Mutations in a nanobody against a helix-hairpin-helix domain-containing protein

The nanobody covered a surface made of two glutamate-bearing helices, the glycine-containing loop between them, a neighbouring loop and the end of the chain. The target was a helix-hairpin-helix domain-containing protein from Streptosporangiales. All structures and effects on binding were computed, and none was measured.

Target sequence: MMFGGSLHAYVIRRRVFFHPVPSPSVGSPSPKDTTALRRPPPHLVPAPAEPSSLQVAAEQARRRLDARAEARALAASDPALARELGIGRPDLPRGYDDGGLVDVNHCPPEVLATLPGLTPELVERVVRAREECGGFVSVEELSVLAELPPRLTPRLAEQTIYLS

Starting nanobody: QVQLQESGGGLVQAGGSLRLSCAASGTIFSPRTRGWYRQAPGKEREFVATILASGSTNYADSVKGRFTISRDNAKNTVYLQMNSLKPEDTAVYYCAVKNRDPNRYYYWGQGTQVTVSS

The two are predicted to dock like this:
């Protein structure tokens, strides 16, 4: 086995094949001879397909949103632990999955650059504003103090956290 | 450790004015900013105004032109002048001091209630 060398044979997805459902008879209301052939036997119906690429993406998005919500709740109840776990700090070694949050107050500029819509100029504004004001409490404060385009606020609100 | 005390809240009719004060005492730090924030019942605390060490001021859009933040360094006090008050300005107002310690960015006061009646 390639077989024997592979740790994760189930990394190979189940073969998915889908055969077309025969079209209904279009012009004839009584074609019993074609109708009988159009429903395939059960063993030719594909096994339940592997999750589609859309289904996989949707599940990953749900897990990410759940992780963000959990990380936010932890940061609210135990700020010291949130900091120790590296919440919002993908630049640091860490094991905790925070769903991709970015702590705008503490992360380096290259992490800020991963936020949606933050051009290099906008990243520089954030870094400068952060240094001048000592950090932010919320995405609204960030937007005002760093003079960010207001259209960015909804997406930034989803991905940012503001640890003290 | 910084101690913050807000004062000047109260009940006022719509269109009226109030001036809030926030006196800071305790261990001296080199604070970067002083700010005002507010929290209405059932809502999250929102940004109102900041004044930087440089003297530059910033305001939430909802209060621009009506509120003015200022400070008196001799009294170690920051003020919020609130004019043309509206019922939606009703909230507990908190002052904050932000300092240079990145592990503890801000200290909060205990808050002062502002109620604007129609």
């Amino acid at each position: 086995m390639m077989f024997g060398g592979s740790l994760h044979a189930y990394v190979i997805r189940r073969r998915v094949f889908f055969h077309p459902v025969p079209s209904p008879s279009v012009g004839s209301p009584s074609p019993k001879d074609t109708t009988a052939l159009r429903r395939p036997p059960p063993h030719l119906v594909p096994a339940p397909a592997e999750p589609s690429s859309l289904q996989v993406a949707a599940e990953q998005a749900r897990r990410r949103l759940d992780a963000r919500a959990e990380a936010r709740a932890l940061a609210a109840s135990d700020p010291a632990l949130a900091r120790e776990l590296g919440i919002g700090r993908p630049d640091l070694p860490r094991g905790y999955d925070d769903g991709g949050l970015v702590d705008v107050n503490h992360c380096p500029p290259e992490v800020l650059a991963t936020l949606p819509g933050l051009t290099p100029e906008l990243v520089e504004r954030v870094v400068r504003a952060r240094e001048e004001c000592g950090g932010f409490v919320s995405v609204e404060e960030l937007s005002v103090l760093a003079e960010l385009p207001p259209r960015l606020t909804p997406r930034l609100a989803e991905q940012t956290i503001y640890l003290s | 450790q910084v101690q913050l005390q807000e004062s000047g809240g109260g009940l006022v009719q719509a269109g009226g004015s109030l001036r809030l004060s926030c006196a800071a005492s305790g261990t001296i730090f080199s604070p970067r900013t002083r700010g005002w924030y507010r929290q209405a019942p059932g809502k999250e605390r929102e940004f109102v105004a900041t004044i930087l060490a440089s003297g530059s001021t910033n305001y939430a859009d909802s209060v621009k032109g009506r509120f003015t933040i200022s400070r008196d360094n001799a009294k170690n006090t920051v003020y919020l002048q609130m004019n043309s008050l509206k019922p939606e300005d009703t909230a507990v107002y908190y002052c904050a001091v932000k300092n240079r310690d990145p592990n503890r960015y801000y200290y909060w006061g205990q808050g002062t209630q502002v109620t604007v009646s129609s």

Numbering ran sequentially along each chain. At the start, binder Tyr37, Phe47 and Trp108 lay over target Val137, Glu141 and Val144, with the CDR loops on the adjoining surface. Each mutant was made from and compared with the baseline, the best design up to that point.

T50A/R104Y replaced binder Thr50, which grazed target Glu141 and Leu145, and binder Arg104, which grazed target Ser164. The predicted verdict was a greatly impaired binder. The mutant could not be placed reliably on the target, which the faint original contacts did not explain.

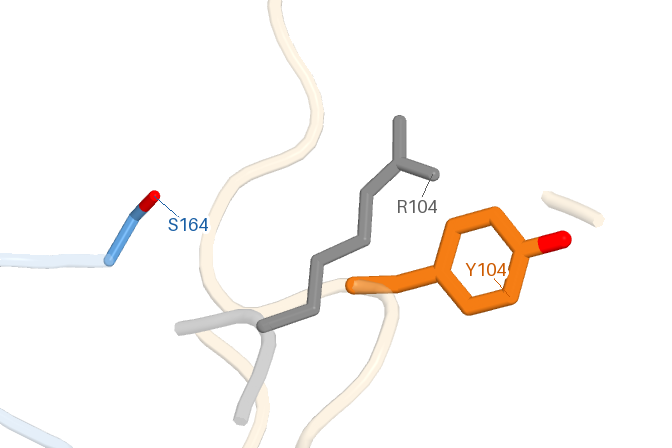
R104Y overlaid on the baseline pose near target Ser164, with the old side chain gray, the new one orange and the target blue. Only one of the repeated predictions is pictured each time, with dashes for its possible hydrogen bonds; a bond that most other predictions lack is treated as absent in the text.

T33M/R104D changed binder Thr33, which rested on target Cys133, and reversed the charge of binder Arg104 beside target Ser164. According to the prediction, this mutant bound far worse than the baseline. No dependable pose emerged. Methionine may have been too long for the site, though the aspartate could also have been responsible.

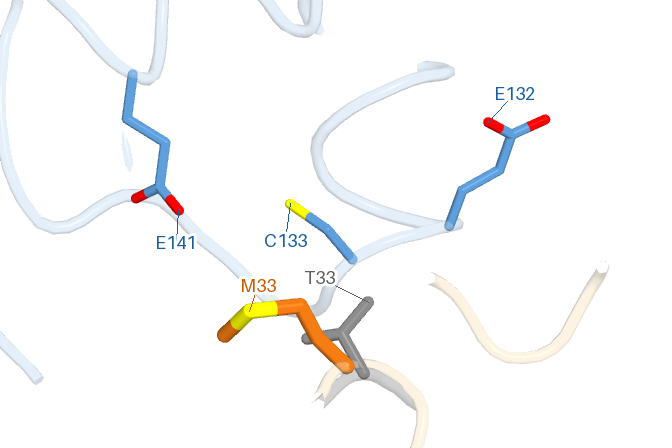
T33M with target Glu132, Cys133 and Glu141.

L52R/P102F altered binder Leu52, also against target Cys133, and binder Pro102, whose backbone hydrogen-bonded to target His106. The outcome was a large loss of predicted binding. The docking became uncertain, perhaps because one or both larger side chains did not fit.

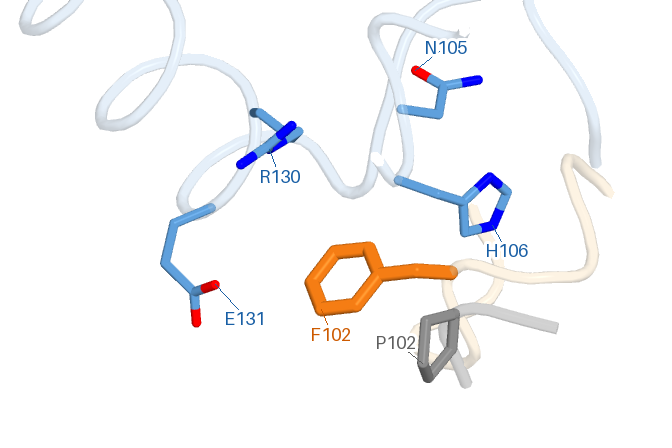
P102F overlaid on the baseline pose, with target Asn105, His106, Arg130 and Glu131.

T33V/K98N replaced binder Thr33, on target Cys133, and binder Lys98, which formed a salt bridge with target Glu141 and a hydrogen bond to the Gly135 backbone. The computed verdict was a severely impaired binder, with no settled pose. Short, neutral asparagine could not have kept the salt bridge, but its effect was not separated from that of valine.

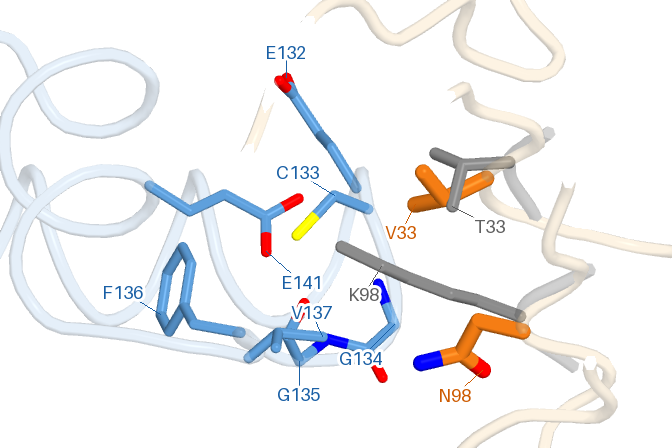
K98N and T33V overlaid on the baseline pose, with target Cys133, Gly135 and Glu141.

S56R/Y106V changed binder Ser56, which had no steady contact, and binder Tyr106, which lay against target Val137 and Ser164 and hydrogen-bonded to the Tyr162 backbone. The mutant was predicted to bind far better and became the baseline. Arg56 lightly touched target Glu132 and Glu147, while Val106 only brushed target Ser164. Binder Lys98 gained packing against target Gly135, and binder Pro102 and Tyr105 lost their hydrogen bonds to the target. A positive charge near two glutamates may have helped, or the smaller valine may have let CDR3 resettle.

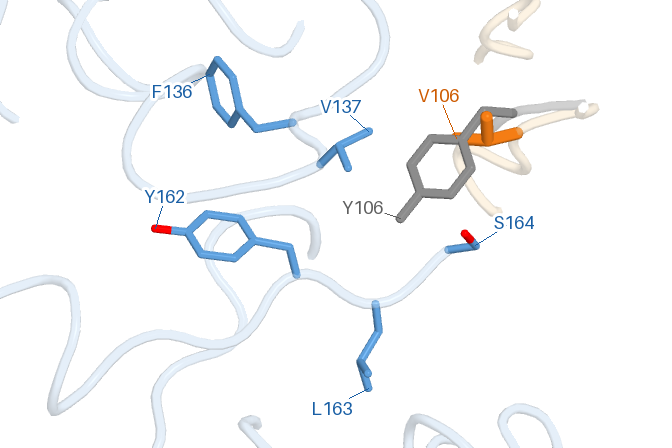
Y106V with target Val137, Tyr162 and Ser164.

L52N/D101Y replaced binder Leu52, on target Cys133, and binder Asp101, which had no stable partner on the target. The outcome was a large loss of modelled binding. Asn52 merely grazed target Glu132, Tyr101 found no contact, and binder Lys98 lost its packing against target Gly135. Removing leucine's nonpolar contact was a plausible cause.

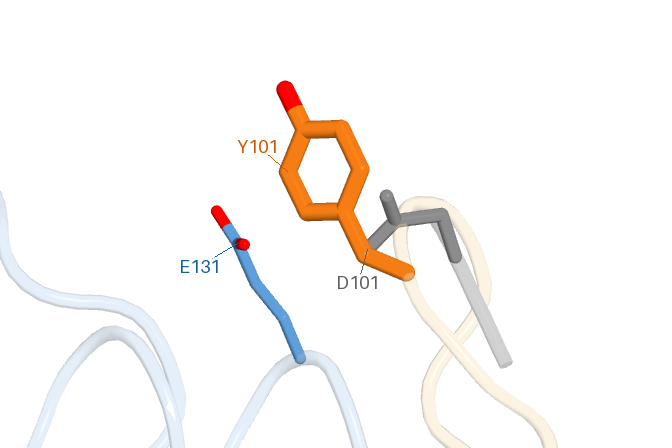
D101Y with target Glu131.

L52G/Y59K removed the binder's Leu52 side chain from target Cys133 and changed binder Tyr59, which skimmed target Val144. The predicted verdict was a much poorer binder. Lys59 kept that faint touch, but Gly52 made no lasting contact. Binder Arg32 came to rest on target Cys133 and Gly134, apparently without making up the loss.

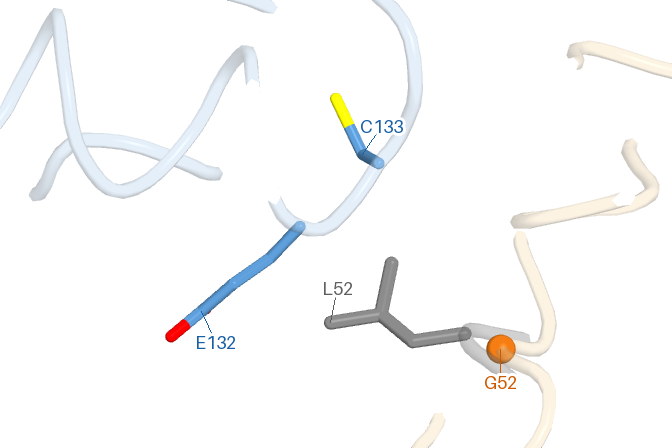
L52G with target Glu132 and Cys133.

T33P/Y59R changed binder Thr33, which in this baseline both touched target Cys133 and hydrogen-bonded to its backbone, and binder Tyr59, at the edge of target Val144. According to the prediction, binding was far worse. Pro33 kept the packing without the hydrogen bond, and Arg59 stayed marginal. Binder Thr50 gained a hydrogen bond to target Glu141, while binder Lys98 stopped packing against target Gly135. The result suggested that the hydroxyl at position 33 mattered.

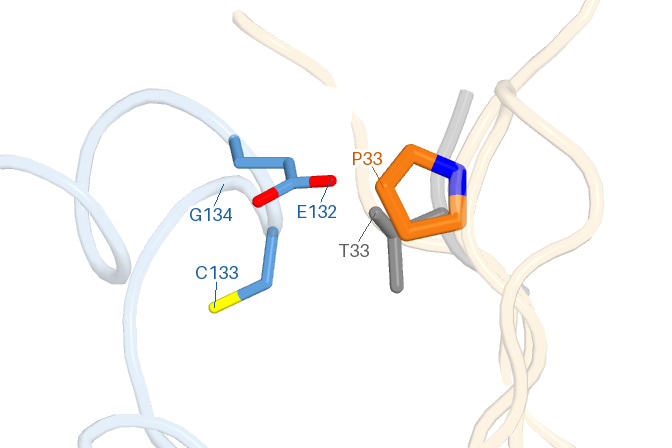
T33P with target Glu132, Cys133 and Gly134.

L52S/V106L shortened binder Leu52, on target Cys133, and enlarged binder Val106, which just reached target Ser164. The outcome was a steep fall in predicted binding. Leu106 sat more fully against Ser164, but Ser52 held no contact. The loss at position 52 probably outweighed any benefit of the added packing.

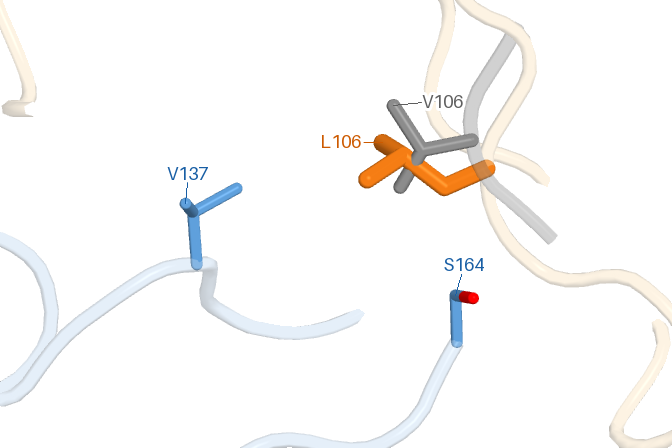
V106L with target Val137 and Ser164.

L52G/N58W replaced binder Leu52, on target Cys133, and binder Asn58, on target Leu145. The computed verdict was a roughly equivalent binder, and the baseline was kept. Gly52 lost contact, but Trp58 spread across target Glu132, Cys133, Val144 and Leu145. Binder Arg32 again met target Cys133 and Gly134, and binder Arg100 gained a salt bridge to target Glu131. Since L52G had fared badly alongside Y59K, the broad indole ring may have made up for the missing leucine.

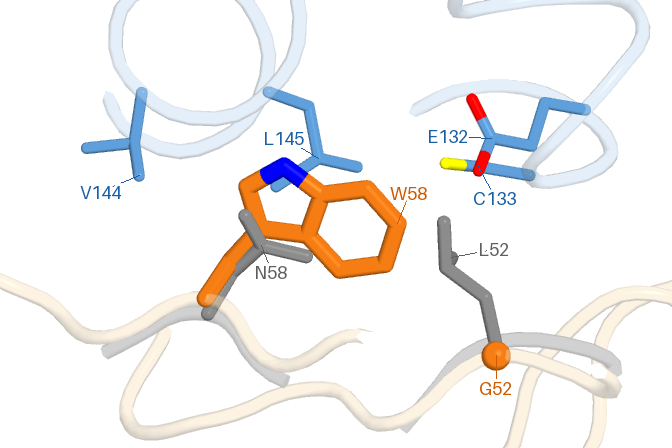
N58W and L52G with target Glu132, Cys133, Val144 and Leu145.

K98Y/N103E changed binder Lys98, which engaged target Gly135 and Glu141, and binder Asn103, which hydrogen-bonded to target Arg83. The mutant was predicted to bind far worse than the baseline and had no reliable placement. Both mutants lacking Lys98 had behaved this way, consistent with a need for its charge at Glu141, although each carried a second mutation.

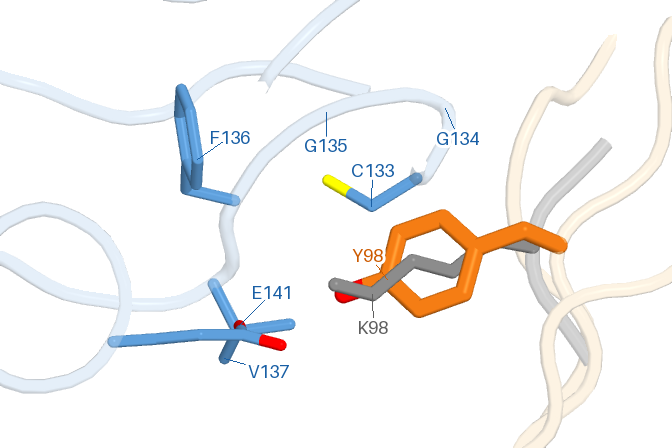
K98Y overlaid on the baseline pose, with target Gly135, Val137 and Glu141.

T33V/N103T replaced two binder hydrogen-bonding residues, Thr33 at the target's Cys133 backbone and Asn103 at target Arg83. The outcome was a large loss of computed binding. Both bonds disappeared and the pose shifted, with Val33 still on target Cys133 but binder Leu52 no longer against it. Valine has nearly the shape of threonine without the hydroxyl, which again pointed to that group, though N103T may have contributed.

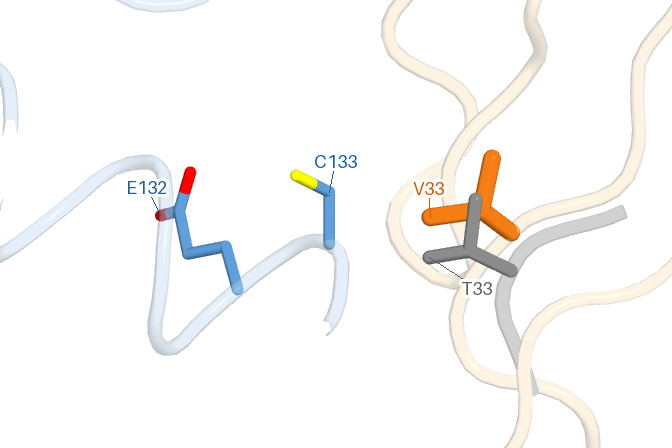
T33V with target Glu132 and Cys133.

T33S/R104L changed binder Thr33, bonded to target Cys133, and binder Arg104, which now lay against target Asn105 and hydrogen-bonded to its backbone, close to the like charge of target Arg130. The predicted verdict was an improved binder, and both mutations were carried forward. Ser33 preserved threonine's contacts, and Leu104 settled on target Gly134, Gly135 and Ser164. Binder Arg32 gained a salt bridge and hydrogen bond with target Glu131, plus packing on Cys133. Leucine plausibly suited the flat glycine surface while relieving charge repulsion.

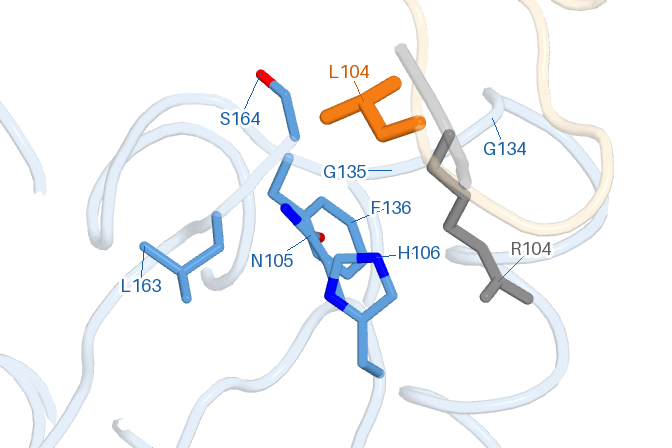
R104L with target Asn105, Gly134, Gly135 and Ser164.

S33Y/L104T replaced binder Ser33, at target Cys133, and binder Leu104, over the target's glycine pair and Ser164. According to the prediction, the mutant bound far worse. Its position on the target was unresolved. Tyrosine was probably too large to put its hydroxyl where serine's had been, and threonine offered less nonpolar surface than leucine.

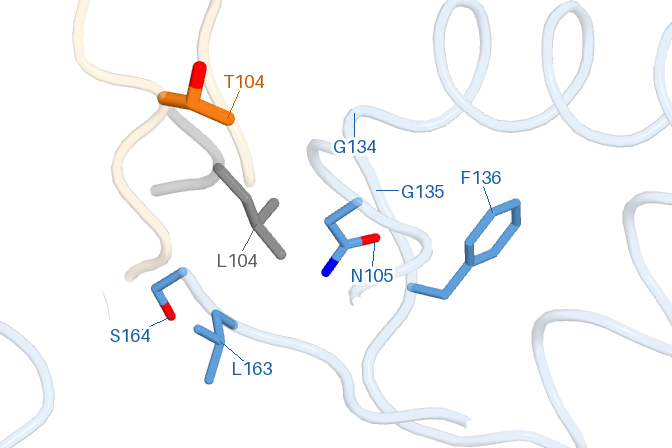
L104T overlaid on the baseline pose, with target Gly134, Gly135 and Ser164.

R56K/R100L changed two binder arginines. Arg56 formed a salt bridge with target Glu132. Arg100 formed one with target Glu131, hydrogen-bonded to the target's Asn105 backbone, and lay against its Gly134 and like-charged Arg130. The outcome was a large loss of predicted binding, with no trustworthy pose. Leucine's inability to make those polar contacts seemed the likelier cause, since Lys56 retained a positive charge.

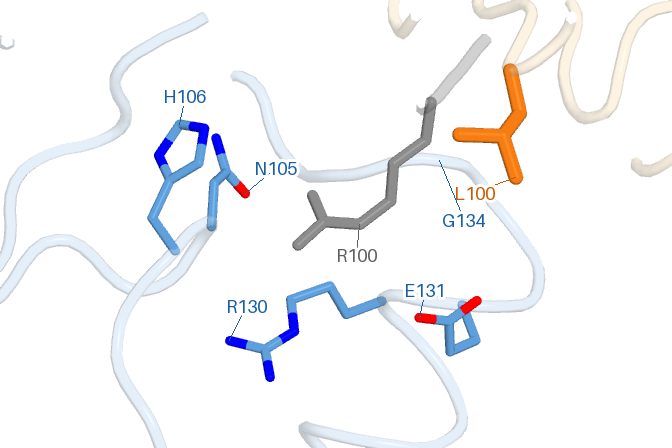
R100L overlaid on the baseline pose, with target Asn105, Arg130, Glu131 and Gly134.

R32K/L52T altered binder Arg32, which bonded to target Glu131 and covered Cys133 and Gly134, and binder Leu52, now against target Glu132 and Cys133. The computed verdict was an improved binder, which became the baseline. Lys32 reproduced arginine's contacts, Thr52 kept only target Glu132, and binder Arg100 lost its salt bridge to target Glu131. These contacts did not explain the gain, but leucine was evidently replaceable in this setting.

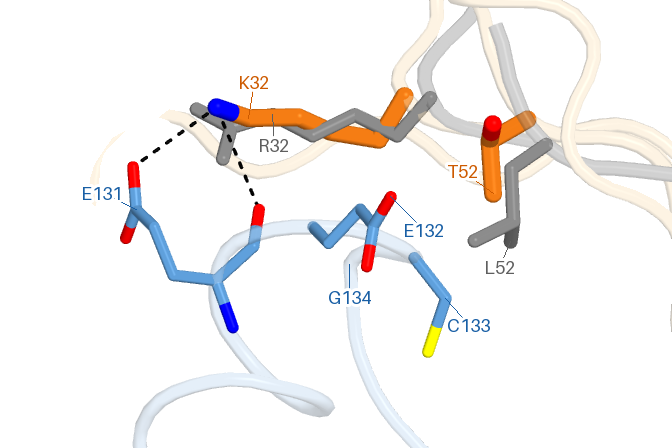
R32K and L52T with target Glu131, Glu132, Cys133 and Gly134.

R100E/N103M changed binder Arg100, which hydrogen-bonded to the backbones of target Asn105 and Gly134 and lay along Arg130, and binder Asn103, which rested on target His106. The mutant was predicted to bind worse than the baseline. Neither new residue held a contact, and binder Leu104 lost its backbone hydrogen bond to target His106. Arginine's reach and hydrogen bond donors were apparently worth more than a negative charge offered to target Arg130.

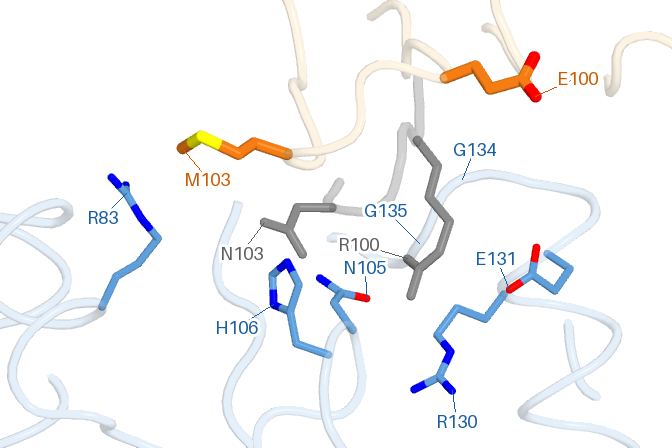
R100E and N103M with target Asn105, His106, Arg130 and Gly134.

N99F/N103R replaced binder Asn99, which made no steady contact, and binder Asn103, against target His106. The outcome was a large loss of modelled binding. No convincing pose remained, possibly because the bulkier side chains disturbed the shape of CDR3.

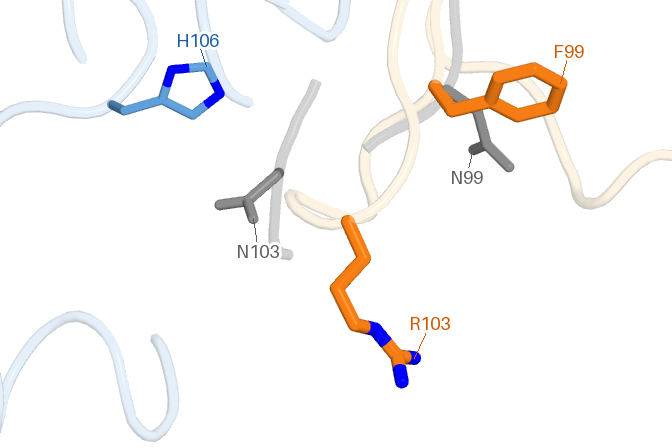
N103R and N99F overlaid on the baseline pose, with target His106.

The best design overall carried R32K/T33S/L52T/S56R/R104L/Y106V. It was predicted to bind far better than the starting nanobody, with a confidently modelled interface.

Final sequence: QVQLQESGGGLVQAGGSLRLSCAASGTIFSPKSRGWYRQAPGKEREFVATITASGRTNYADSVKGRFTISRDNAKNTVYLQMNSLKPEDTAVYYCAVKNRDPNLYVYWGQGTQVTVSS

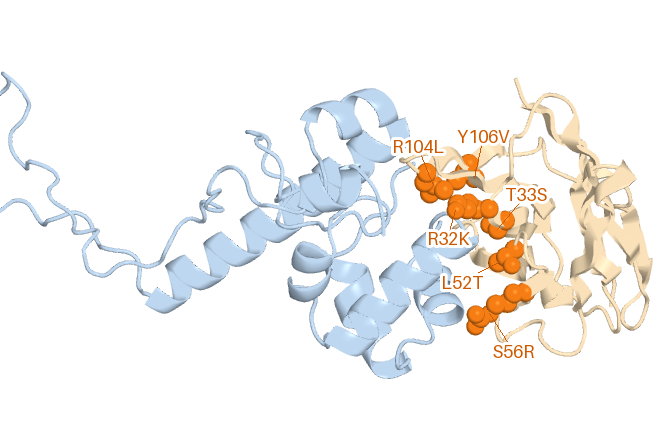
The final complex, with the target pale blue, the binder pale orange and side chains that differ from the start as orange spheres.

The predictions favored a binder that met the target's glutamates with positive side chains: Lys32 at target Glu131, Arg56 at target Glu132 and Glu147, and Lys98 at target Glu141. They also favored hydrogen bonds to the target's backbone, from a small hydroxyl residue at binder position 33 to Cys133, from binder Lys98 to Gly135, and from binder Arg100 to Asn105 and Gly134. Binder Leu104 gave nonpolar cover to the target's glycine pair, and the untested framework aromatics Tyr37, Phe47 and Trp108 covered the patch from target Val137 to Leu145. Binder position 52 did best with leucine or threonine touching the target, and glycine was tolerated there only alongside Trp58.

The predictions disfavored bulk or loss of the hydroxyl at binder position 33, loss of positive charge at 98 or 100, replacement of Asn103, and tyrosine, aspartate or threonine at 104. Because every mutant carried two mutations, these preferences at single positions remained inferences.